The binder, a nanobody, covers a mostly helical surface of a phage tail assembly protein from Halomonas, where hydrophobic side chains lie among polar and charged ones. All structures and binding changes here come from a computer model's assessment of predicted interfaces, not from measurement.

Target sequence: MAEILNLDDLNNVLKQFKFQGSVYDICEISLGDFIALTAEQKTMEAKSKAGGITEAELVESYRRNVMRMIPTITADVLDKMTMRQVKTLLDFINAAALEEQLDEDQAKK

Starting binder: EVQLLESGGGLVQPGGSLRLSCAASGRSLSFFRLAWFRQAPGKERELVSEISISDITKYADSVKGRFTISRDNSKNTLYLQMNSLKPEDTAVYYCNAAFGFKPGDLEYWGQGTLVTVSS

A model of the two together, with the target as the first chain:
Amino acid sequence: MAEILNLDDLNNVLKQFKFQGSVYDICEISLGDFIALTAEQKTMEAKSKAGGITEAELVESYRRNVMRMIPTITADVLDKMTMRQVKTLLDFINAAALEEQLDEDQAKK
Amino acid sequence: EVQLLESGGGLVQPGGSLRLSCAASGRSLSFFRLAWFRQAPGKERELVSEISISDITKYADSVKGRFTISRDNSKNTLYLQMNSLKPEDTAVYYCNAAFGFKPGDLEYWGQGTLVTVSS
Repeated sequence: MAEILNLDDLNNVLKQFKFQGSVYDICEISLGDFIALTAEQKTMEAKSKAGGITEAELVESYRRNVMRMIPTITADVLDKMTMRQVKTLLDFINAAALEEQLDEDQAKK
Repeated sequence: EVQLLESGGGLVQPGGSLRLSCAASGRSLSFFRLAWFRQAPGKERELVSEISISDITKYADSVKGRFTISRDNSKNTLYLQMNSLKPEDTAVYYCNAAFGFKPGDLEYWGQGTLVTVSS
């Protein structure tokens, strides 16, 4: 009999947080979201080198990427967070990403 | 465009102190992860200290208790206070700023400032 791989057994939840009484999952992004994020990064790098990227564009990039990683959050819920809450959440998300060490110490940057 | 300019390096005797500054131009660093790296001749670049978006600090074991990282977002400047300097602290020190989430971070580096600790 052919072997069946069940990909649904893989847990994609990295961390959880609470906000306004609700619990939210921080998840690994999909392949589609990874491709979109990478393309947006290259566009923002080009804009930054040309001197055209604004602080608002940087913050909006964070907002968009946060919503990709937190499937159940809506824009209106995220927009209720204070700046201190947002910065703390960004650090919490980044801590999971920064734990990835695949050799190459500083070269990961 | 974010440009990072380090200053404050120089020649100092063992036991001395220096304060490095990294001034940013082009945009606010308030949503950036900031760090100091150093590279001694013939060695790989190493992380010295980092400060998170929410101001959580971390230090390499070799500098804990002697170095203090801080930032002043109103001046758009990152600092490294280096006390009790040792000859092994001799290196070019680099300012690093990173924005976004891995693997797609926007990352910026300064050109470096030389710190020489010699008797």

Numbering runs sequentially along each chain, without an antibody scheme. Each step mutates the incumbent, the best binder so far, and is compared with it.

What does p.Arg27Lys/p.Ser54Leu do, given that Arg27 in CDR1 touches target Ile53 and Leu58, while Ser54 in CDR2 touches target Lys87 and hydrogen-bonds to Asp91? The result is a large predicted loss, and the starting binder stays. No reliable binding mode emerges, so the contacts cannot show which mutation is responsible.

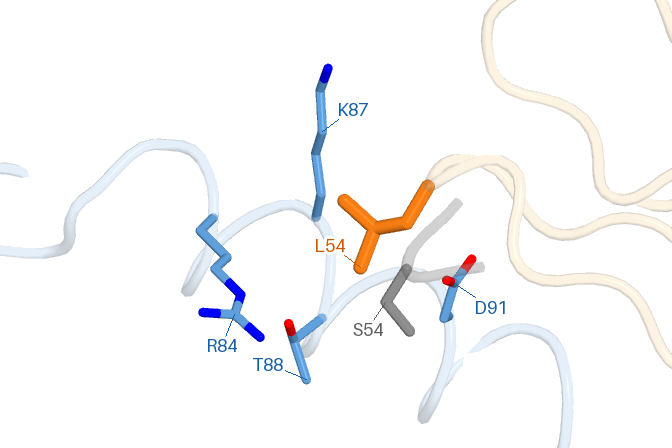
Position 54 with p.Ser54Leu, the old side chain gray, the new one orange, and target Arg84, Lys87, Thr88 and Asp91 blue. Throughout, dashed lines are the polar contacts of just the one model drawn; the text goes by what most predictions agree on, which may be fewer bonds.

Ser52 in CDR2 also hydrogen-bonds to target Asp91; how does p.Ser52Asp fare? Predicted binding is far weaker, and the mutation is dropped. The model cannot place the binder with confidence, plausibly because two negative carboxylates would repel each other.

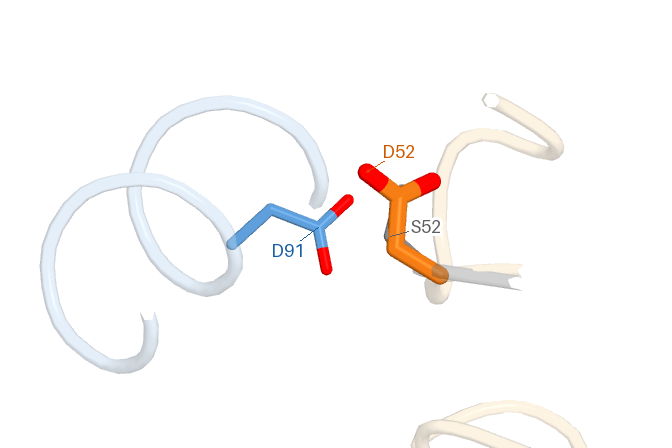
The p.Ser52Asp mutation beside target Asp91.

What follows from p.Gly104Trp in CDR3, where the glycine backbone hydrogen-bonds to target Gln41? It is predicted to improve binding and becomes the incumbent. Tryptophan lies against target Ile29, Phe34, Leu37, Thr38 and Gln41 and hydrogen-bonds to Thr38. Covering this largely hydrophobic patch probably outweighs the contacts that binder Arg33 and Pro103 give up.

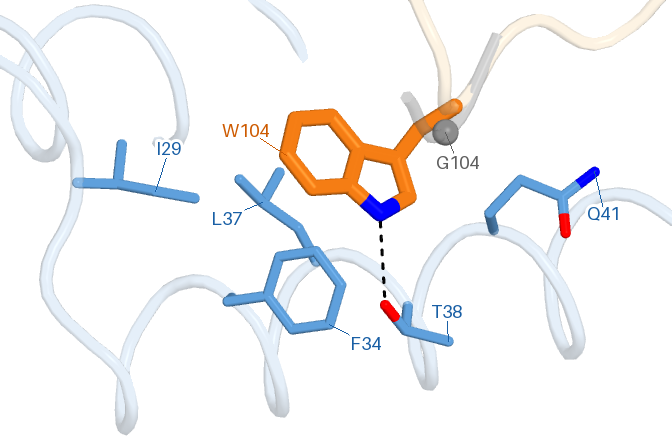
The p.Gly104Trp mutation with target Ile29, Phe34, Leu37, Thr38 and Gln41.

Both CDR2 serines bond to target Asp91, and the backbone of Asp105 in CDR3 bonds to target Gln41; what about p.Ser52Tyr/p.Ser54Gln/p.Asp105Thr? The set is predicted to be tolerated, without displacing the incumbent. The binder shifts: Tyr52 meets target Asp91 and Asn94, Gln54 keeps the backbone bond to Asp91, and Thr105 bonds to target Asn65. These contacts may offset others lost, including binder Phe31's with target Tyr62.

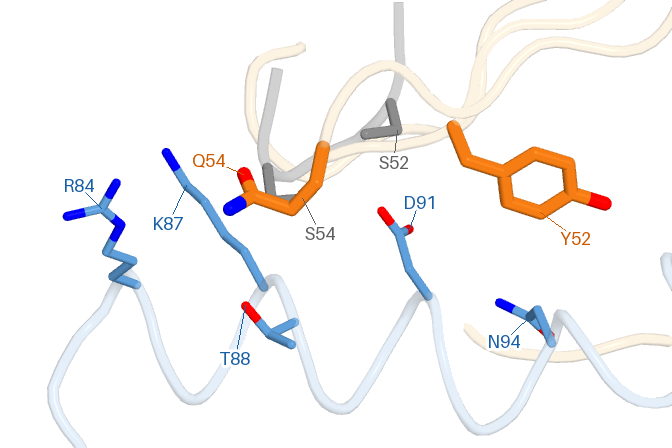
The p.Ser52Tyr/p.Ser54Gln pair near target Lys87, Thr88, Asp91 and Asn94.

How does p.Ser54Gly compare, when serine touches target Lys87 and bonds to Asp91 through both backbone and side chain? Predicted binding is essentially unchanged, so serine stays. Glycine retains only the backbone bond, suggesting that the hydroxyl adds little.

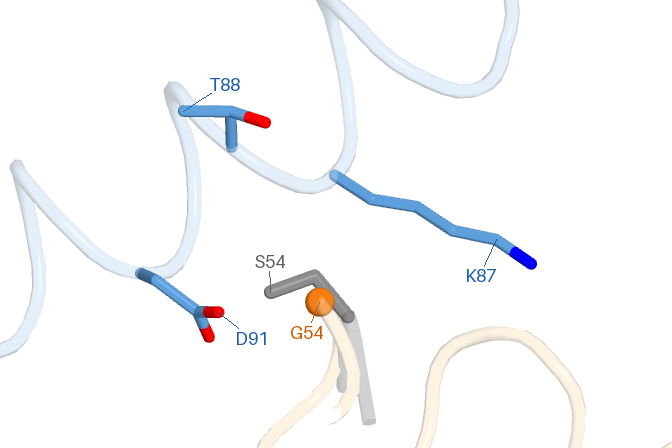
The p.Ser54Gly mutation near target Lys87, Thr88 and Asp91.

Binder Ile53 in CDR2 rests on target Lys87 and Leu90, with a backbone bond to Asp91; what does p.Ile53Trp bring? It brings a predicted gain and is carried forward. Tryptophan keeps those contacts, extends its packing to target Tyr62, Asp91 and Asn94, and hydrogen-bonds to Tyr62. Its broad ring, with a polar NH, seems suited to this mixed surface.

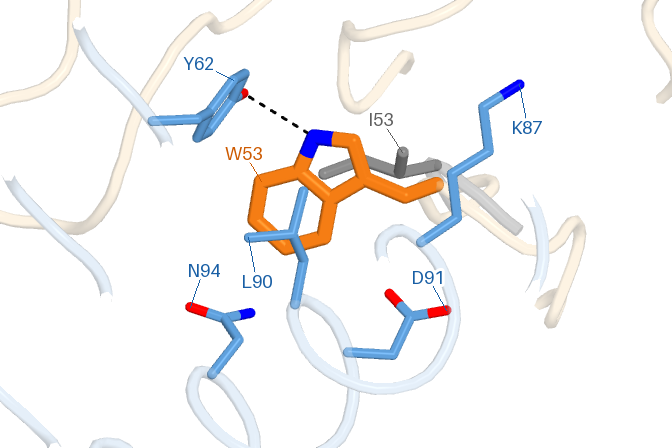
The p.Ile53Trp mutation among target Tyr62, Lys87, Leu90, Asp91 and Asn94.

What happens with p.Phe31Ile/p.Ser54Asn, where Phe31 in CDR1 contacts target Leu58, Tyr62, Met83, Lys87 and Leu90, and Ser54 bonds to target Asp91? The pair is predicted to be severely damaging and is discarded. In a shifted pose, Ile31 only grazes target Glu55 and Leu58, while Asn54 bonds to Thr88 and Asp91. Isoleucine's branching next to the backbone may fit poorly, though neither mutation is isolated.

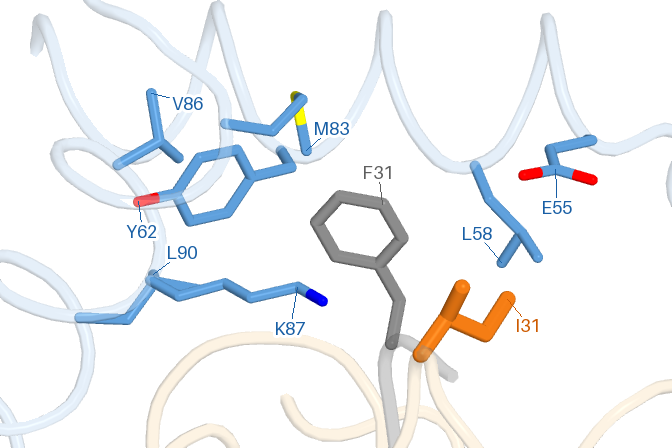
The p.Phe31Ile mutation with target Leu58, Tyr62, Met83, Lys87 and Leu90.

In CDR3, the Gly100 backbone bonds to target Tyr62, Phe101 sits among target Tyr62, Asn65, Met69, Leu90, Ile93 and Asn94, and Leu106 touches target Gln41, Met44 and Glu45. What is the effect of p.Gly100Ala/p.Phe101Leu/p.Leu106Phe? Predicted binding is much weaker, and the incumbent stands. Without a dependable pose, the contacts offer no explanation.

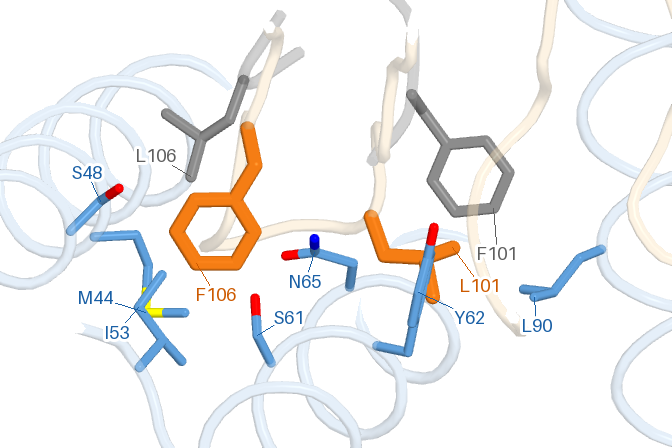
The p.Phe101Leu/p.Leu106Phe pair, overlaid on the earlier design's pose, near target Met44, Ser48, Tyr62, Asn65 and Leu90.

Lys102 in CDR3 has no consistent target partner, so what does p.Lys102Asn change? It is predicted to impair binding greatly, and lysine is kept. The Asn102 backbone bonds to target Asn94, but binder Ser30, Phe31 and Trp104 each lose a contact. The contacts hardly account for so large an effect; loop shape or charge may matter.

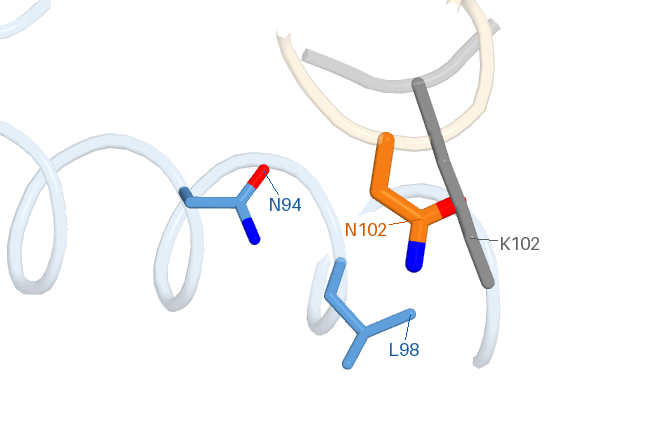
The p.Lys102Asn mutation near target Asn94 and Leu98.

How does the interface respond to p.Ser30Asn, at a CDR1 residue whose backbone bonds to target Lys87? The mutation is predicted to be neutral and is not adopted. Asparagine adds a side-chain bond to Lys87, perhaps offset by binder Phe31 leaving target Leu58.

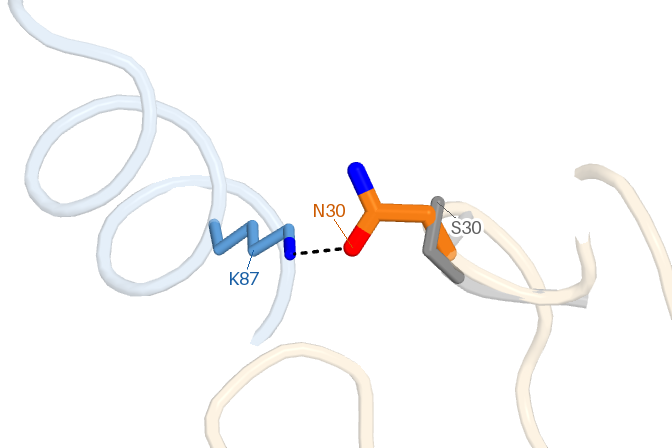
The p.Ser30Asn mutation beside target Lys87.

Tyr108 in CDR3 hydrogen-bonds to target Ser48; where does p.Tyr108His lead? It leads to a predicted loss, so tyrosine remains. Histidine merely brushes Ser48, probably because it is shorter, and binder Phe31 and Phe99 also lose some packing.

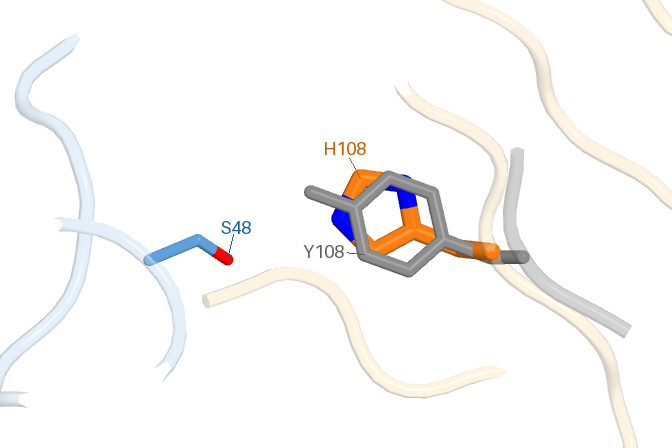
The p.Tyr108His mutation beside target Ser48.

What comes of p.Ser52His/p.Trp53Asp, with Ser52 bonded to target Asp91 and Trp53 spanning target Tyr62, Lys87, Leu90, Asp91 and Asn94? A large predicted loss leaves the incumbent in place. The binder moves, and although His52 still bonds to Asp91, Asp53 touches only Lys87. Losing the ring and putting negative charge near Asp91 are likely contributors.

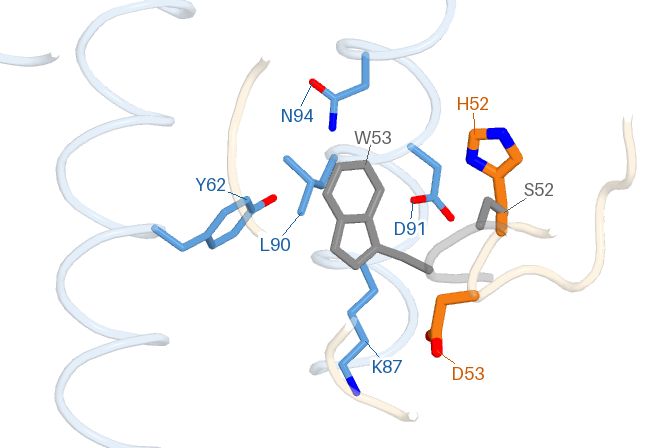
The p.Ser52His/p.Trp53Asp pair with target Tyr62, Lys87, Leu90, Asp91 and Asn94.

Consider again Gly100, bonded to target Tyr62, and Phe101, nestled against target Tyr62, Leu90 and Ile93: what does p.Gly100Leu/p.Phe101Met do? It is predicted to be highly damaging and is set aside. Again no trustworthy pose appears. Position 100 may lack room for a side chain, or need glycine's flexibility, but both variants there also alter Phe101.

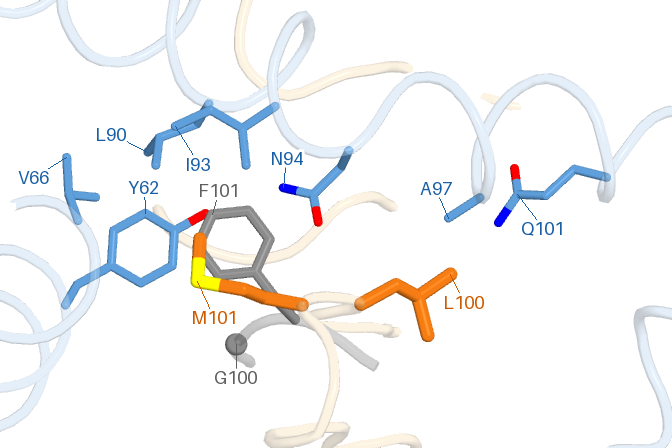
The p.Gly100Leu/p.Phe101Met pair near target Tyr62, Val66, Leu90, Ile93 and Asn94.

How does p.Phe31Leu/p.Leu106Asn perform, replacing Phe31 against target Leu58, Tyr62, Met83, Lys87 and Leu90, and Leu106 against target Gln41, Met44 and Glu45? The pair is predicted to be advantageous and takes over as incumbent. Leu31 retains Leu58, Tyr62 and Lys87, along with the backbone bond to Tyr62 that isoleucine lacked. Asn106 hydrogen-bonds to Gln41 and touches Glu45, polar neighbors that plausibly suit an amide. Either mutation could be responsible.

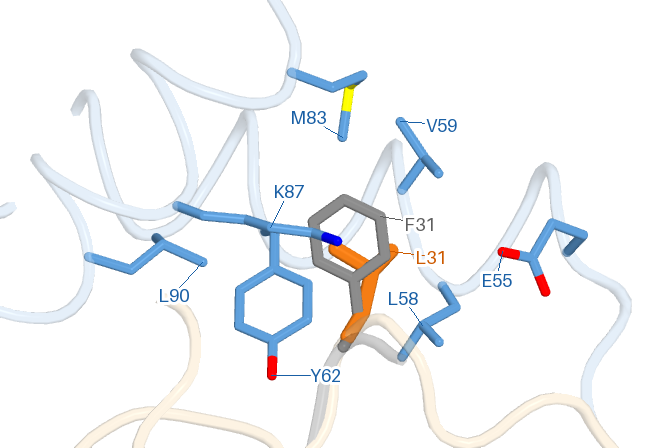
The p.Phe31Leu mutation with target Leu58, Val59, Tyr62, Lys87 and Leu90.

Arg27 now bonds to the backbone of target Ile53 and Thr54, forms a salt bridge with Glu55 and touches Leu58. Phe101 contacts target Asn65, Val66, Met69, Leu90, Ile93 and Asn94, while Asp105 skims target Gln41. What about p.Arg27Gln/p.Phe101Leu/p.Asp105Ala? Predicted binding stays level, and the incumbent holds. Gln27 keeps the bond to target Ile53, Leu101 keeps Asn65, Ile93 and Asn94, and the Ala105 backbone bonds to Gln41. Leucine is thus workable at 101, which casts suspicion on its companion mutations in the earlier step.

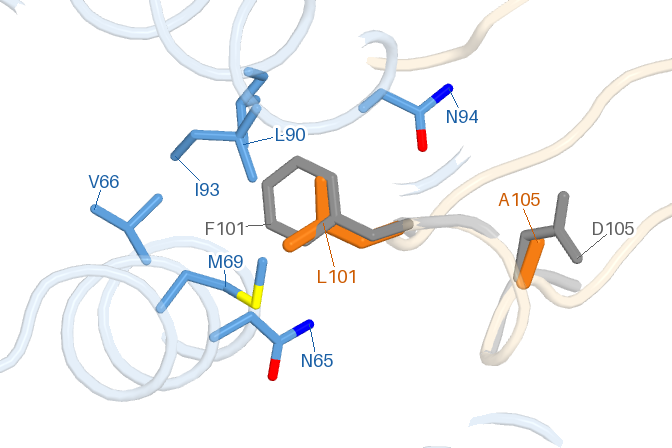
The p.Phe101Leu/p.Asp105Ala pair, with target Asn65, Val66, Met69, Leu90, Ile93 and Asn94.

With Arg27 and Phe101 making those same contacts, and Glu107 in CDR3 making no stable one, what does p.Arg27Gln/p.Phe101Leu/p.Glu107Asp yield? Predicted binding is stronger, and all three are carried forward. The pose adjusts: Gln27 bonds to target Ile53, Leu101 contacts target Asn65, Leu90, Ile93 and Asn94, and Asp107 forms a salt bridge with target Lys108. That charge pair may help, but this variant also retains Asp105, unlike the previous one, so the credit is uncertain.

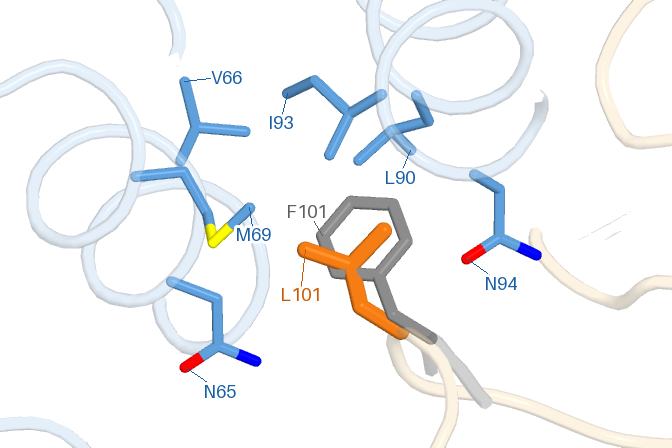
The p.Phe101Leu mutation among target Asn65, Val66, Met69, Leu90, Ile93 and Asn94.

Phe99 in CDR3 lies against target Met44, Ser48, Ile53 and Leu58; what results from p.Phe99Ser? It is predicted to impair binding, and phenylalanine stays. Serine touches only target Tyr62, and binder Gly100 and Asp105 lose backbone bonds. A small polar residue probably cannot cover this mostly hydrophobic patch, despite new contacts from binder Glu1.

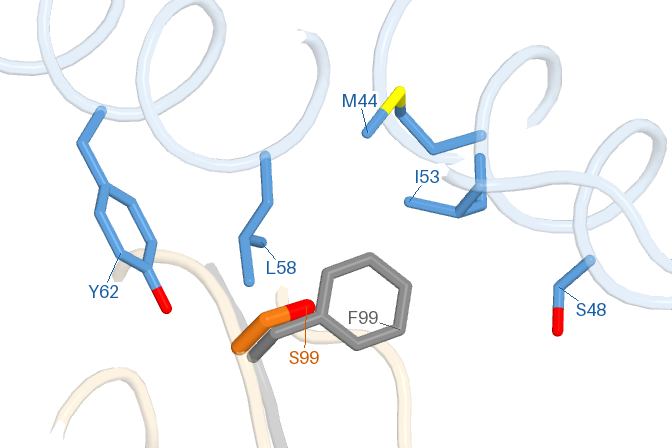
The p.Phe99Ser mutation with target Met44, Ser48, Ile53, Leu58 and Tyr62.

The best design overall carries p.Arg27Gln/p.Phe31Leu/p.Ile53Trp/p.Phe101Leu/p.Gly104Trp/p.Leu106Asn/p.Glu107Asp. Its interface is modelled with confidence, and its predicted binding is far stronger than the starting binder's.

Its sequence: EVQLLESGGGLVQPGGSLRLSCAASGQSLSLFRLAWFRQAPGKERELVSEISWSDITKYADSVKGRFTISRDNSKNTLYLQMNSLKPEDTAVYYCNAAFGLKPWDNDYWGQGTLVTVSS

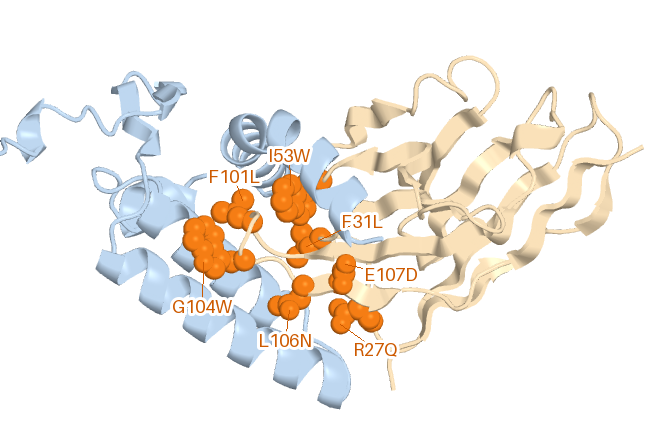
The final complex, with the target pale blue, the binder pale orange, and side chains that differ from the start as orange spheres.

The predictions favor large aromatic residues at three binder positions: Trp104 on the target's Ile29, Phe34 and Leu37 patch, Trp53 between target Tyr62 and the helix bearing Leu90, and Phe99 across target Met44, Ile53 and Leu58. Leucine serves at binder positions 31 and 101. Around these, the predictions favor Tyr108 reaching target Ser48 and backbone bonds to target Tyr62 and Asp91. The binder's Asn106 by target Gln41 and Asp107 by target Lys108 are also favored, though only tested in combinations, while positions 30 and 54 allow some variation.

The predictions argue against acidic residues facing target Asp91, against shrinking the binder's aromatic anchors, and against exchanging its Lys102 for asparagine. On evidence from combined mutations alone, they also discourage isoleucine at binder position 31 and replacing binder Gly100.